Designing a minibinder against a Burkholderiaceae response regulator

The target is a FixJ family two-component response regulator from Burkholderiaceae, possibly a single domain of it.

Target sequence: MAIVYLVDDDALIRRSLAGLLKSAGHTATCFESGEAFLASETVAQACCILLDLKLGGMNGLDVQRALIERGTAIPVIFISSHGEEEVVDKALRQGAIAFFHKPFSVDRILALIDEIGTRQRSAASPS

Starting binder sequence: SEEEREEIIRKFIKLLEKLIEVTDDEEDRELAKKLLKKIIKFLEAEGLSKEERREIYERLRWEFFLFAYAYALENGEFDEIAEFLEEFENQ

Structure prediction before any mutation:
């Protein structure tokens, strides 16, 4: 089980992904904008953040930059309808662990979230 | 083929119209209406290249599948969506 934060301004995507995450045994907290997300004080509880690149206000790269300035270590996974190679490269160089273009496979995102959760539990008890 | 894609799109319309009619959740109803409008706009669109039409179709198909599957898991008993999802998975 993982706590996942989802930032996407598309209500269908937010509602649908939150439902799918819940059915997979995760908890999803959703935000419709980068500003609303950054105003939240509970980011440190998340296993990872699903972050849309194209948001109506702050774009996803701006949000990622703000997280870096805060010293947030929580993994960022981008999702986007668009993402030229240069933009994808920038997101990854800034520390995102993955970038998924819409349409994307829900199974692949769920598998990645499970992998992150496993690594975090293993890192908490290294041998 | 384009004909097969249009046949599938018409099934999306039928299922969305039914969901709009029966759901008790106003947010789901509004989202289904919004997706239905996107699909109708796609069917009425002119001047799109074959590649542009395929890309839009794949995006609409993905949005429909994502929404319908999430709805079915949360509500459990919309048999028409469950039957369609089984057909879709067998393609």

All structures and binding effects described here come from prediction, and none has been measured.

The first candidate makes the replacement E27I in the binder's second helix, where the glutamate lies against target R15 and forms a salt bridge with it. The change is predicted to be tolerated, ranking about level with the start, and is not kept. I27 still touches R15 without the charge pairing, and binder Y69 loses contact with target L20. This salt bridge seems dispensable, perhaps because binder D25 and D28 also pair with R15.

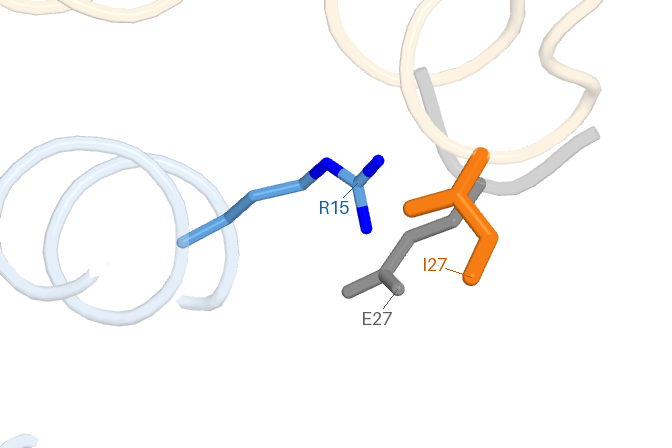
Binder replacement E27I beside target R15, with the old side chain in gray, the new one in orange and target residues in blue. Each close-up shows one of several predicted models, with close polar atoms joined by dashes; the description keeps to bonds found in a majority of the models.

R59E and L66V are tried together in the binder's third helix, where R59 only grazes target K102 and L66 rests on target S16. The candidate scores below the starting design and is dropped. Yet E59 gains a salt bridge with K102 and a hydrogen bond to target S81, while V66 touches target I13, S16 and L17. These contacts do not explain the decline. Valine's poor fit to helices may contribute, but neither replacement is tested alone.

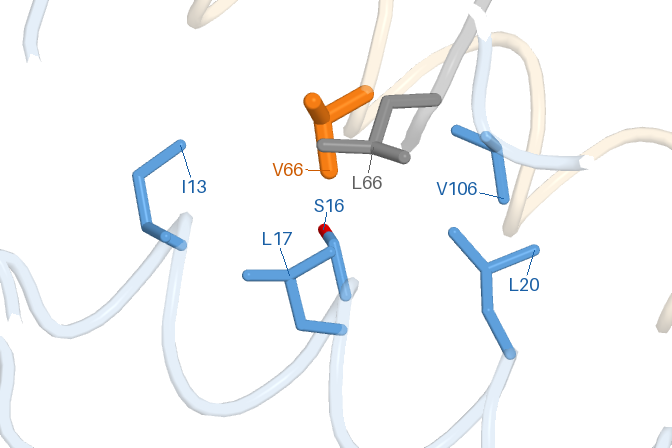
L66V with target I13, S16, L17, L20 and V106.

The next candidate pairs D25I, at a loop residue salt-bridged to target R15, with F67I, at a third-helix residue lying against target L12. It ranks worse, so the start remains the best design so far. I25 merely brushes R15, and I67 stays on L12. Binder E63 and E74 pick up target L12 and R15 respectively, but binder L35 leaves L12 and A70 leaves target L20. The lost charge pair or the looser nonpolar packing could be responsible.

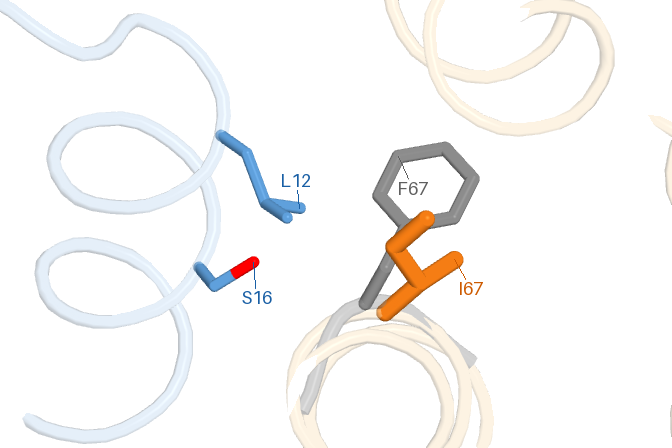
F67I with target L12 and S16.

L31I alters a second-helix leucine that sits against target A11, L12 and R15. Predicted affinity is higher, and this becomes the best design so far. I31 touches the same residues, and binder E63 now reaches L12 too. With the partners of position 31 unchanged, the likely gain is in fit: isoleucine is just as nonpolar but branches nearer the backbone, which may suit this patch.

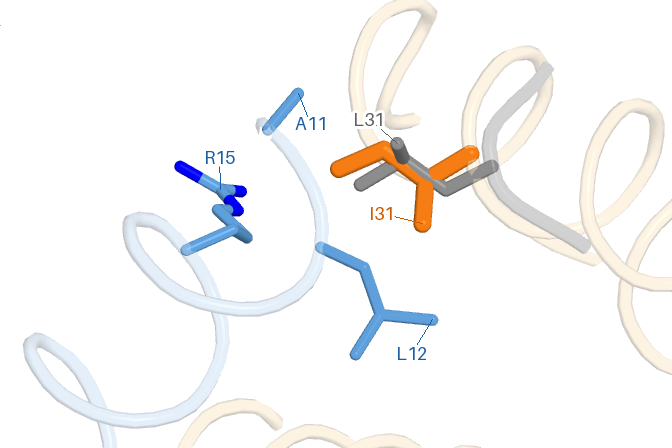
L31I against target A11, L12 and R15.

I31T, R59N and A70I then go in together. Binder I31 covers target A11, L12 and R15; R59 now hydrogen-bonds to target S81 and lies against the like-charged K102; A70 touches target S16 and L20. The combination is predicted to be very damaging and is discarded. No reliable bound arrangement emerges, so new contacts cannot be read. Threonine may be too polar for its patch, or isoleucine too large for the alanine's space, but the effects cannot be separated.

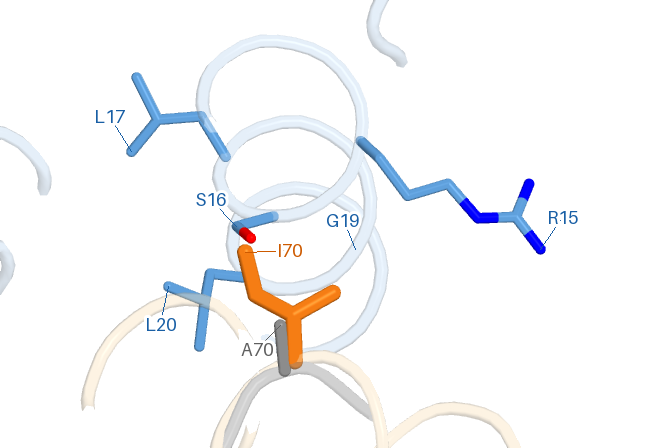
A70I overlaid on the earlier design's pose, with target R15, S16, L17, G19 and L20.

I31Q changes only the binder isoleucine that meets target A11, L12 and R15. This candidate scores far below the best design so far, and I31 stays. The model cannot place the binder with confidence. A polar amide is probably a poor cover for the nonpolar A11 and L12, where it would shed water without finding good hydrogen-bond partners.

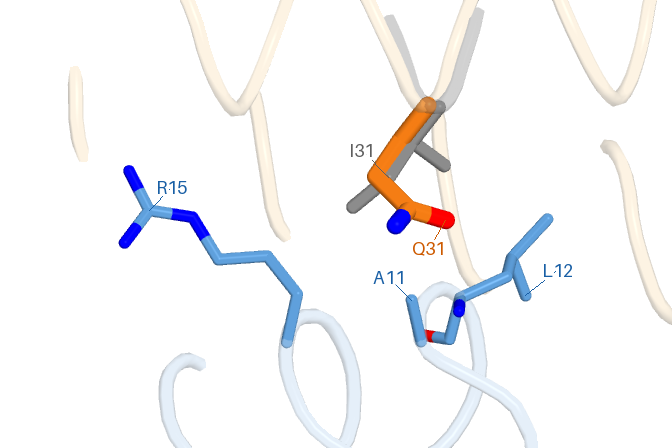
I31Q overlaid on the earlier design's pose, with target A11, L12 and R15.

The next candidate carries R59M, E63K and Y71V, all in the binder's third helix. R59 hydrogen-bonds to target S81 but sits by the positive K102, E63 touches target L12 but sits by the negative D10, and Y71 has no steady target contact. The set is predicted to be advantageous, and all three replacements are carried forward. M59 lies against K102, K63 forms a salt bridge with D10 while still touching L12, and V71 grazes target R15. Binder F67 and E74 also engage R15, while D25 loses its salt bridge there and A70 leaves target L20. Relief of like-charge repulsion is a plausible reason for the gain, though no single replacement can be credited.

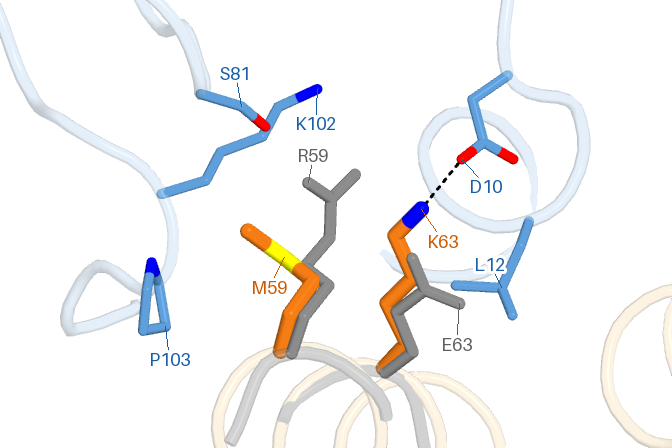
R59M and E63K with target D10, L12, S81, K102 and P103.

Y69K replaces a third-helix tyrosine that by now has only a glancing contact with target L20. Predicted affinity is essentially unchanged, and the tyrosine is retained. K69 lies against L20, presumably through its hydrocarbon stem, and binder L66 gains target L17. That such different side chains fare alike suggests position 69 contributes little.

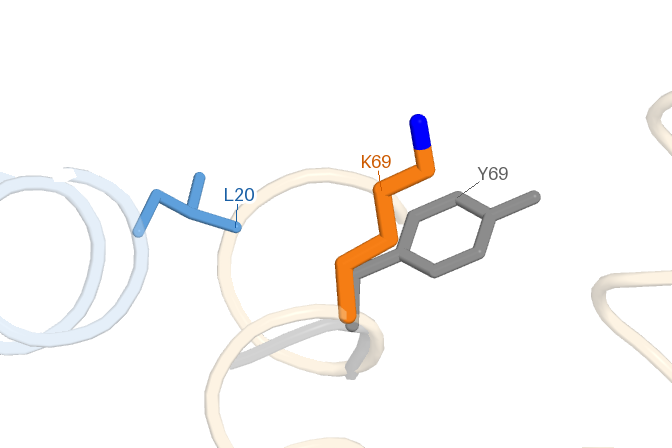
Y69K beside target L20.

L66P falls within the binder's third helix, at a leucine in contact with target S16 and L20. The candidate ranks far worse and is set aside. Its position on the target is uncertain. Proline cannot donate a backbone hydrogen bond, so it probably distorts the helix that carries most of the interface, besides removing the leucine's nonpolar reach.

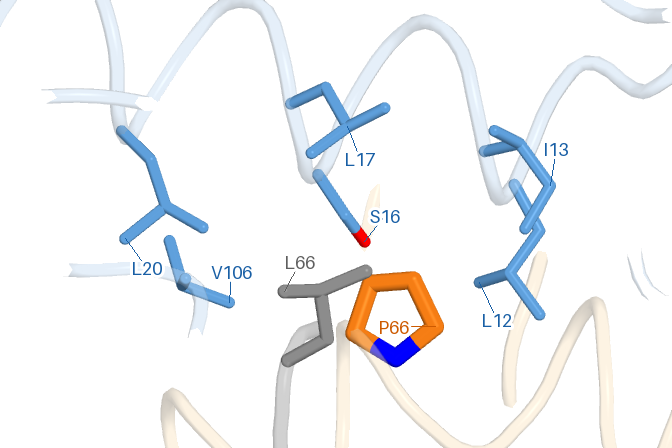
L66P with target L12, I13, S16, L17, L20 and V106.

V71D puts an acid at a binder position that only skims target R15. Predicted affinity is lower, so V71 remains. D71 does form a salt bridge with R15, and binder E74 gains contact with target G19, so the contacts do not account for the result. Aspartate is unfavorable within helices, and it may also crowd the binder acids already gathered around R15.

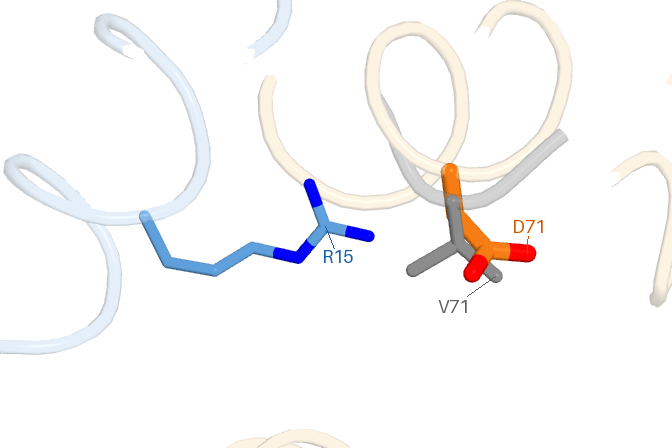
V71D beside target R15.

F67Y adds a hydroxyl to the binder ring that rests on target L12 and R15, at a residue whose backbone hydrogen-bonds to target S16. The replacement is predicted to be tolerated, with no clear gain, and is not adopted. Y67 keeps L12 and R15, the S16 hydrogen bond is no longer seen, and binder E74 touches target G19. The shared aromatic ring appears to do the useful work.

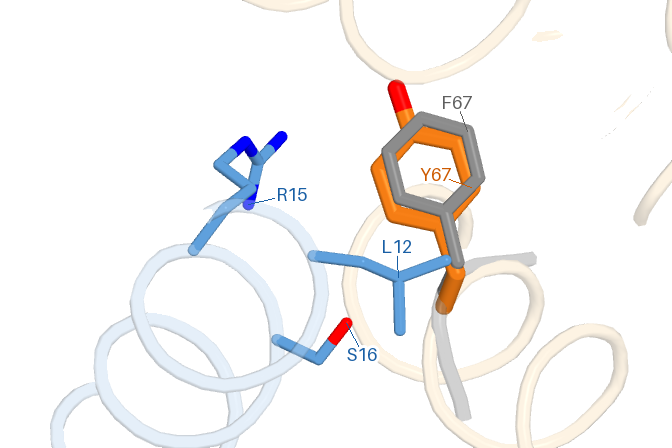
F67Y with target L12, R15 and S16.

K63I and V71R are combined next. Binder K63 pairs with target D10 and touches L12, while V71 is just within reach of target R15. This candidate scores far below the best design so far and is dropped. No dependable pose is found. Isoleucine cannot pair with D10, and arginine would bring positive charge close to R15; either or both may be at fault.

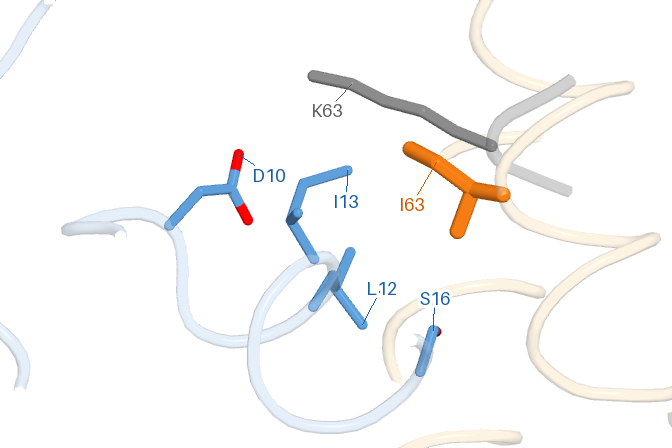
K63I with target D10, L12, I13 and S16.

Another candidate joins K63R, A70W and E74D. Binder K63 contacts target D10 and L12, A70 sits against target S16, and the loop residue E74 forms a salt bridge with target R15. The result ranks far worse, and none of the replacements is kept. The modelled complex is too uncertain to show contacts. K63R and E74D preserve charge, which makes the bulky tryptophan the natural suspect, although altered reach in either charged residue could also matter.

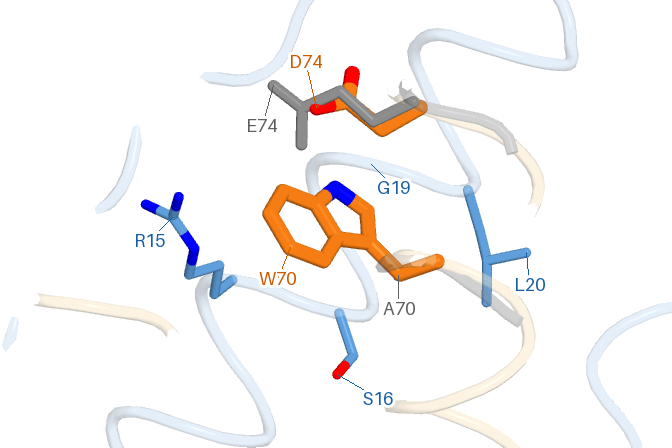
A70W and E74D with target R15, S16, G19 and L20.

W62V replaces the third-helix tryptophan that lies against target I13, K102, P103 and F104 and hydrogen-bonds to the backbone of F104. Predicted affinity is much lower, and W62 stays. V62 reaches only P103, and binder M59 loses K102, although A70 regains target L20. Valine can neither span the space between the target's helix and loop nor supply the indole's hydrogen bond, which suggests that W62 is an anchor.

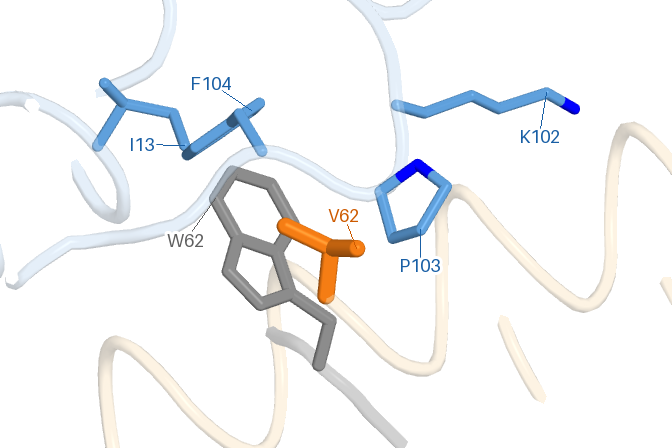
W62V with target I13, K102, P103 and F104.

F67M and L73M are made together. Binder F67 contacts target L12, R15 and S16, while L73 lightly brushes target L20 and S23. The pair is predicted to be severely damaging and is discarded. M73 settles onto L20 and S23, but M67 keeps only L12. Binder L66 trades L20 for target I13, and R15 pairs with binder D25 and E27 instead of E74. Losing the ring at 67 may shift the interface, consistent with tyrosine being tolerated and the F67I candidate ranking worse, but L73M could share the blame.

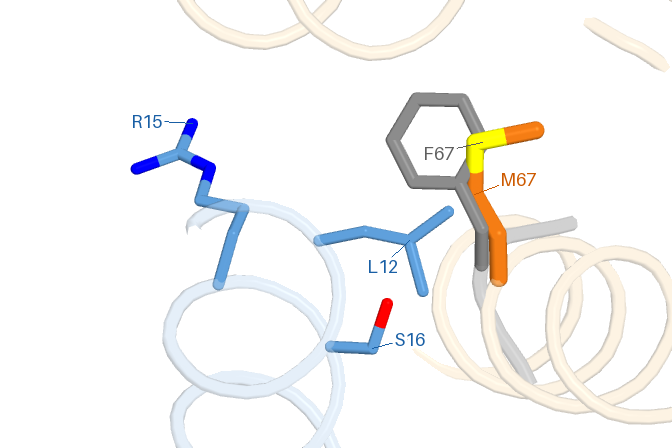
F67M with target L12, R15 and S16.

I31F brings an aromatic ring to the binder position facing target A11, L12 and R15. The candidate ranks far worse than the best design so far, which keeps its isoleucine. F31 touches the same residues and binder L66 gains target L17, so no lost contact explains the drop. The ring may simply be too large and rigid for a site that seems to prefer a compact aliphatic side chain.

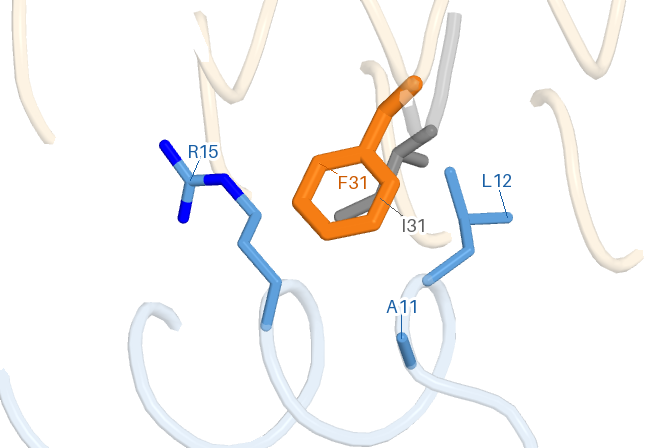
I31F against target A11, L12 and R15.

E3P, near the start of the binder's first helix, is paired with I81F in its fourth helix. Neither original residue has a steady contact with the target. The candidate scores above the best design so far and takes its place. P3 and F81 also stay clear of the target, while the binder's loop residue E77 gains a salt bridge with target R15. The benefit is presumably indirect, perhaps through the binder's own packing or the placement of that loop, and it cannot be assigned to either replacement.

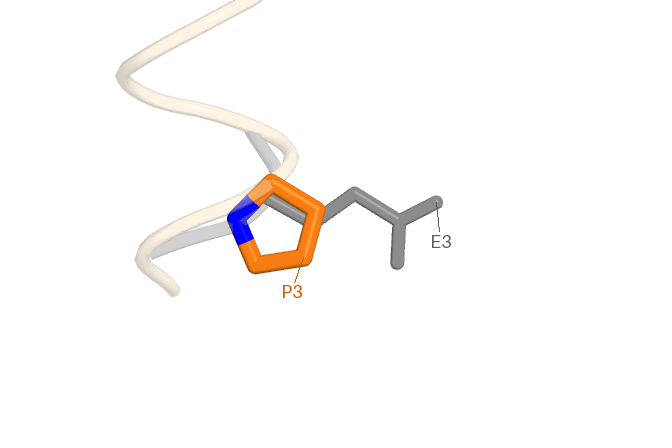
E3P in the binder, with no target residue near enough to be drawn.

L66D, F67H and E77R are then introduced together. Binder L66 now lies against target S16, L17 and L20, F67 against target L12 and R15, and E77 pairs with R15. Predicted affinity is far lower, and the candidate is not kept. The binder has no trustworthy placement on the target. Polar side chains on a nonpolar surface and a positive charge facing R15 are all plausible costs, though their shares are unknown.

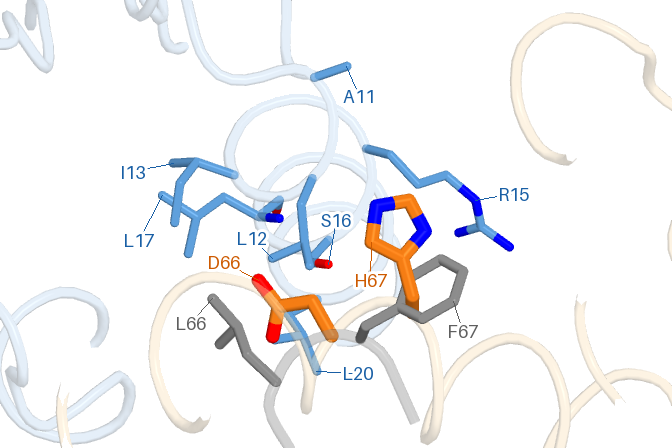
L66D and F67H overlaid on the earlier design's pose, with target A11, L12, I13, R15, S16, L17 and L20.

The best design overall carries E3P, L31I, R59M, E63K, Y71V and I81F. It ranks far better than the start, and its interface is predicted with confidence.

Final binder sequence: SEPEREEIIRKFIKLLEKLIEVTDDEEDREIAKKLLKKIIKFLEAEGLSKEERREIYEMLRWKFFLFAYAVALENGEFDEFAEFLEEFENQ

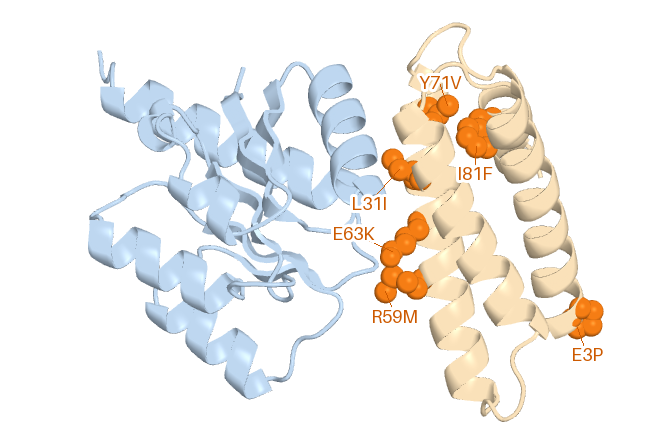
The whole final complex, with the target in pale blue, the binder in pale orange and side chains that differ from the start as orange spheres.

The predictions favor a binder that covers the target's helical face from A11 to S23 with well-fitted nonpolar side chains and also reaches the K102 to F104 loop. The clearest preferences are for tryptophan at binder position 62, with its hydrogen bond to the target's F104 backbone, and isoleucine at 31, over target A11, L12 and R15. Phenylalanine or tyrosine suits position 67, and leucine at 66 covers target S16, L17 and L20. Binder L35, A70 and L73 complete the surface, and a small residue at 70 looks safest, though larger ones appear only in combinations.

Around that core, the favored design matches the target's charges: lysine at 63 for D10, neutral methionine at 59 beside K102, and acids at 28 and 77 for R15. The evidence for these comes from modelled contacts and combined replacements, and an extra salt bridge need not help, as V71D shows. Positions 27 and 69 appear permissive. The predictions argue against glutamine or a bulky ring at 31, a small side chain at 62 and proline at 66, and, less directly, against polar residues on the nonpolar face or positive charge near target R15.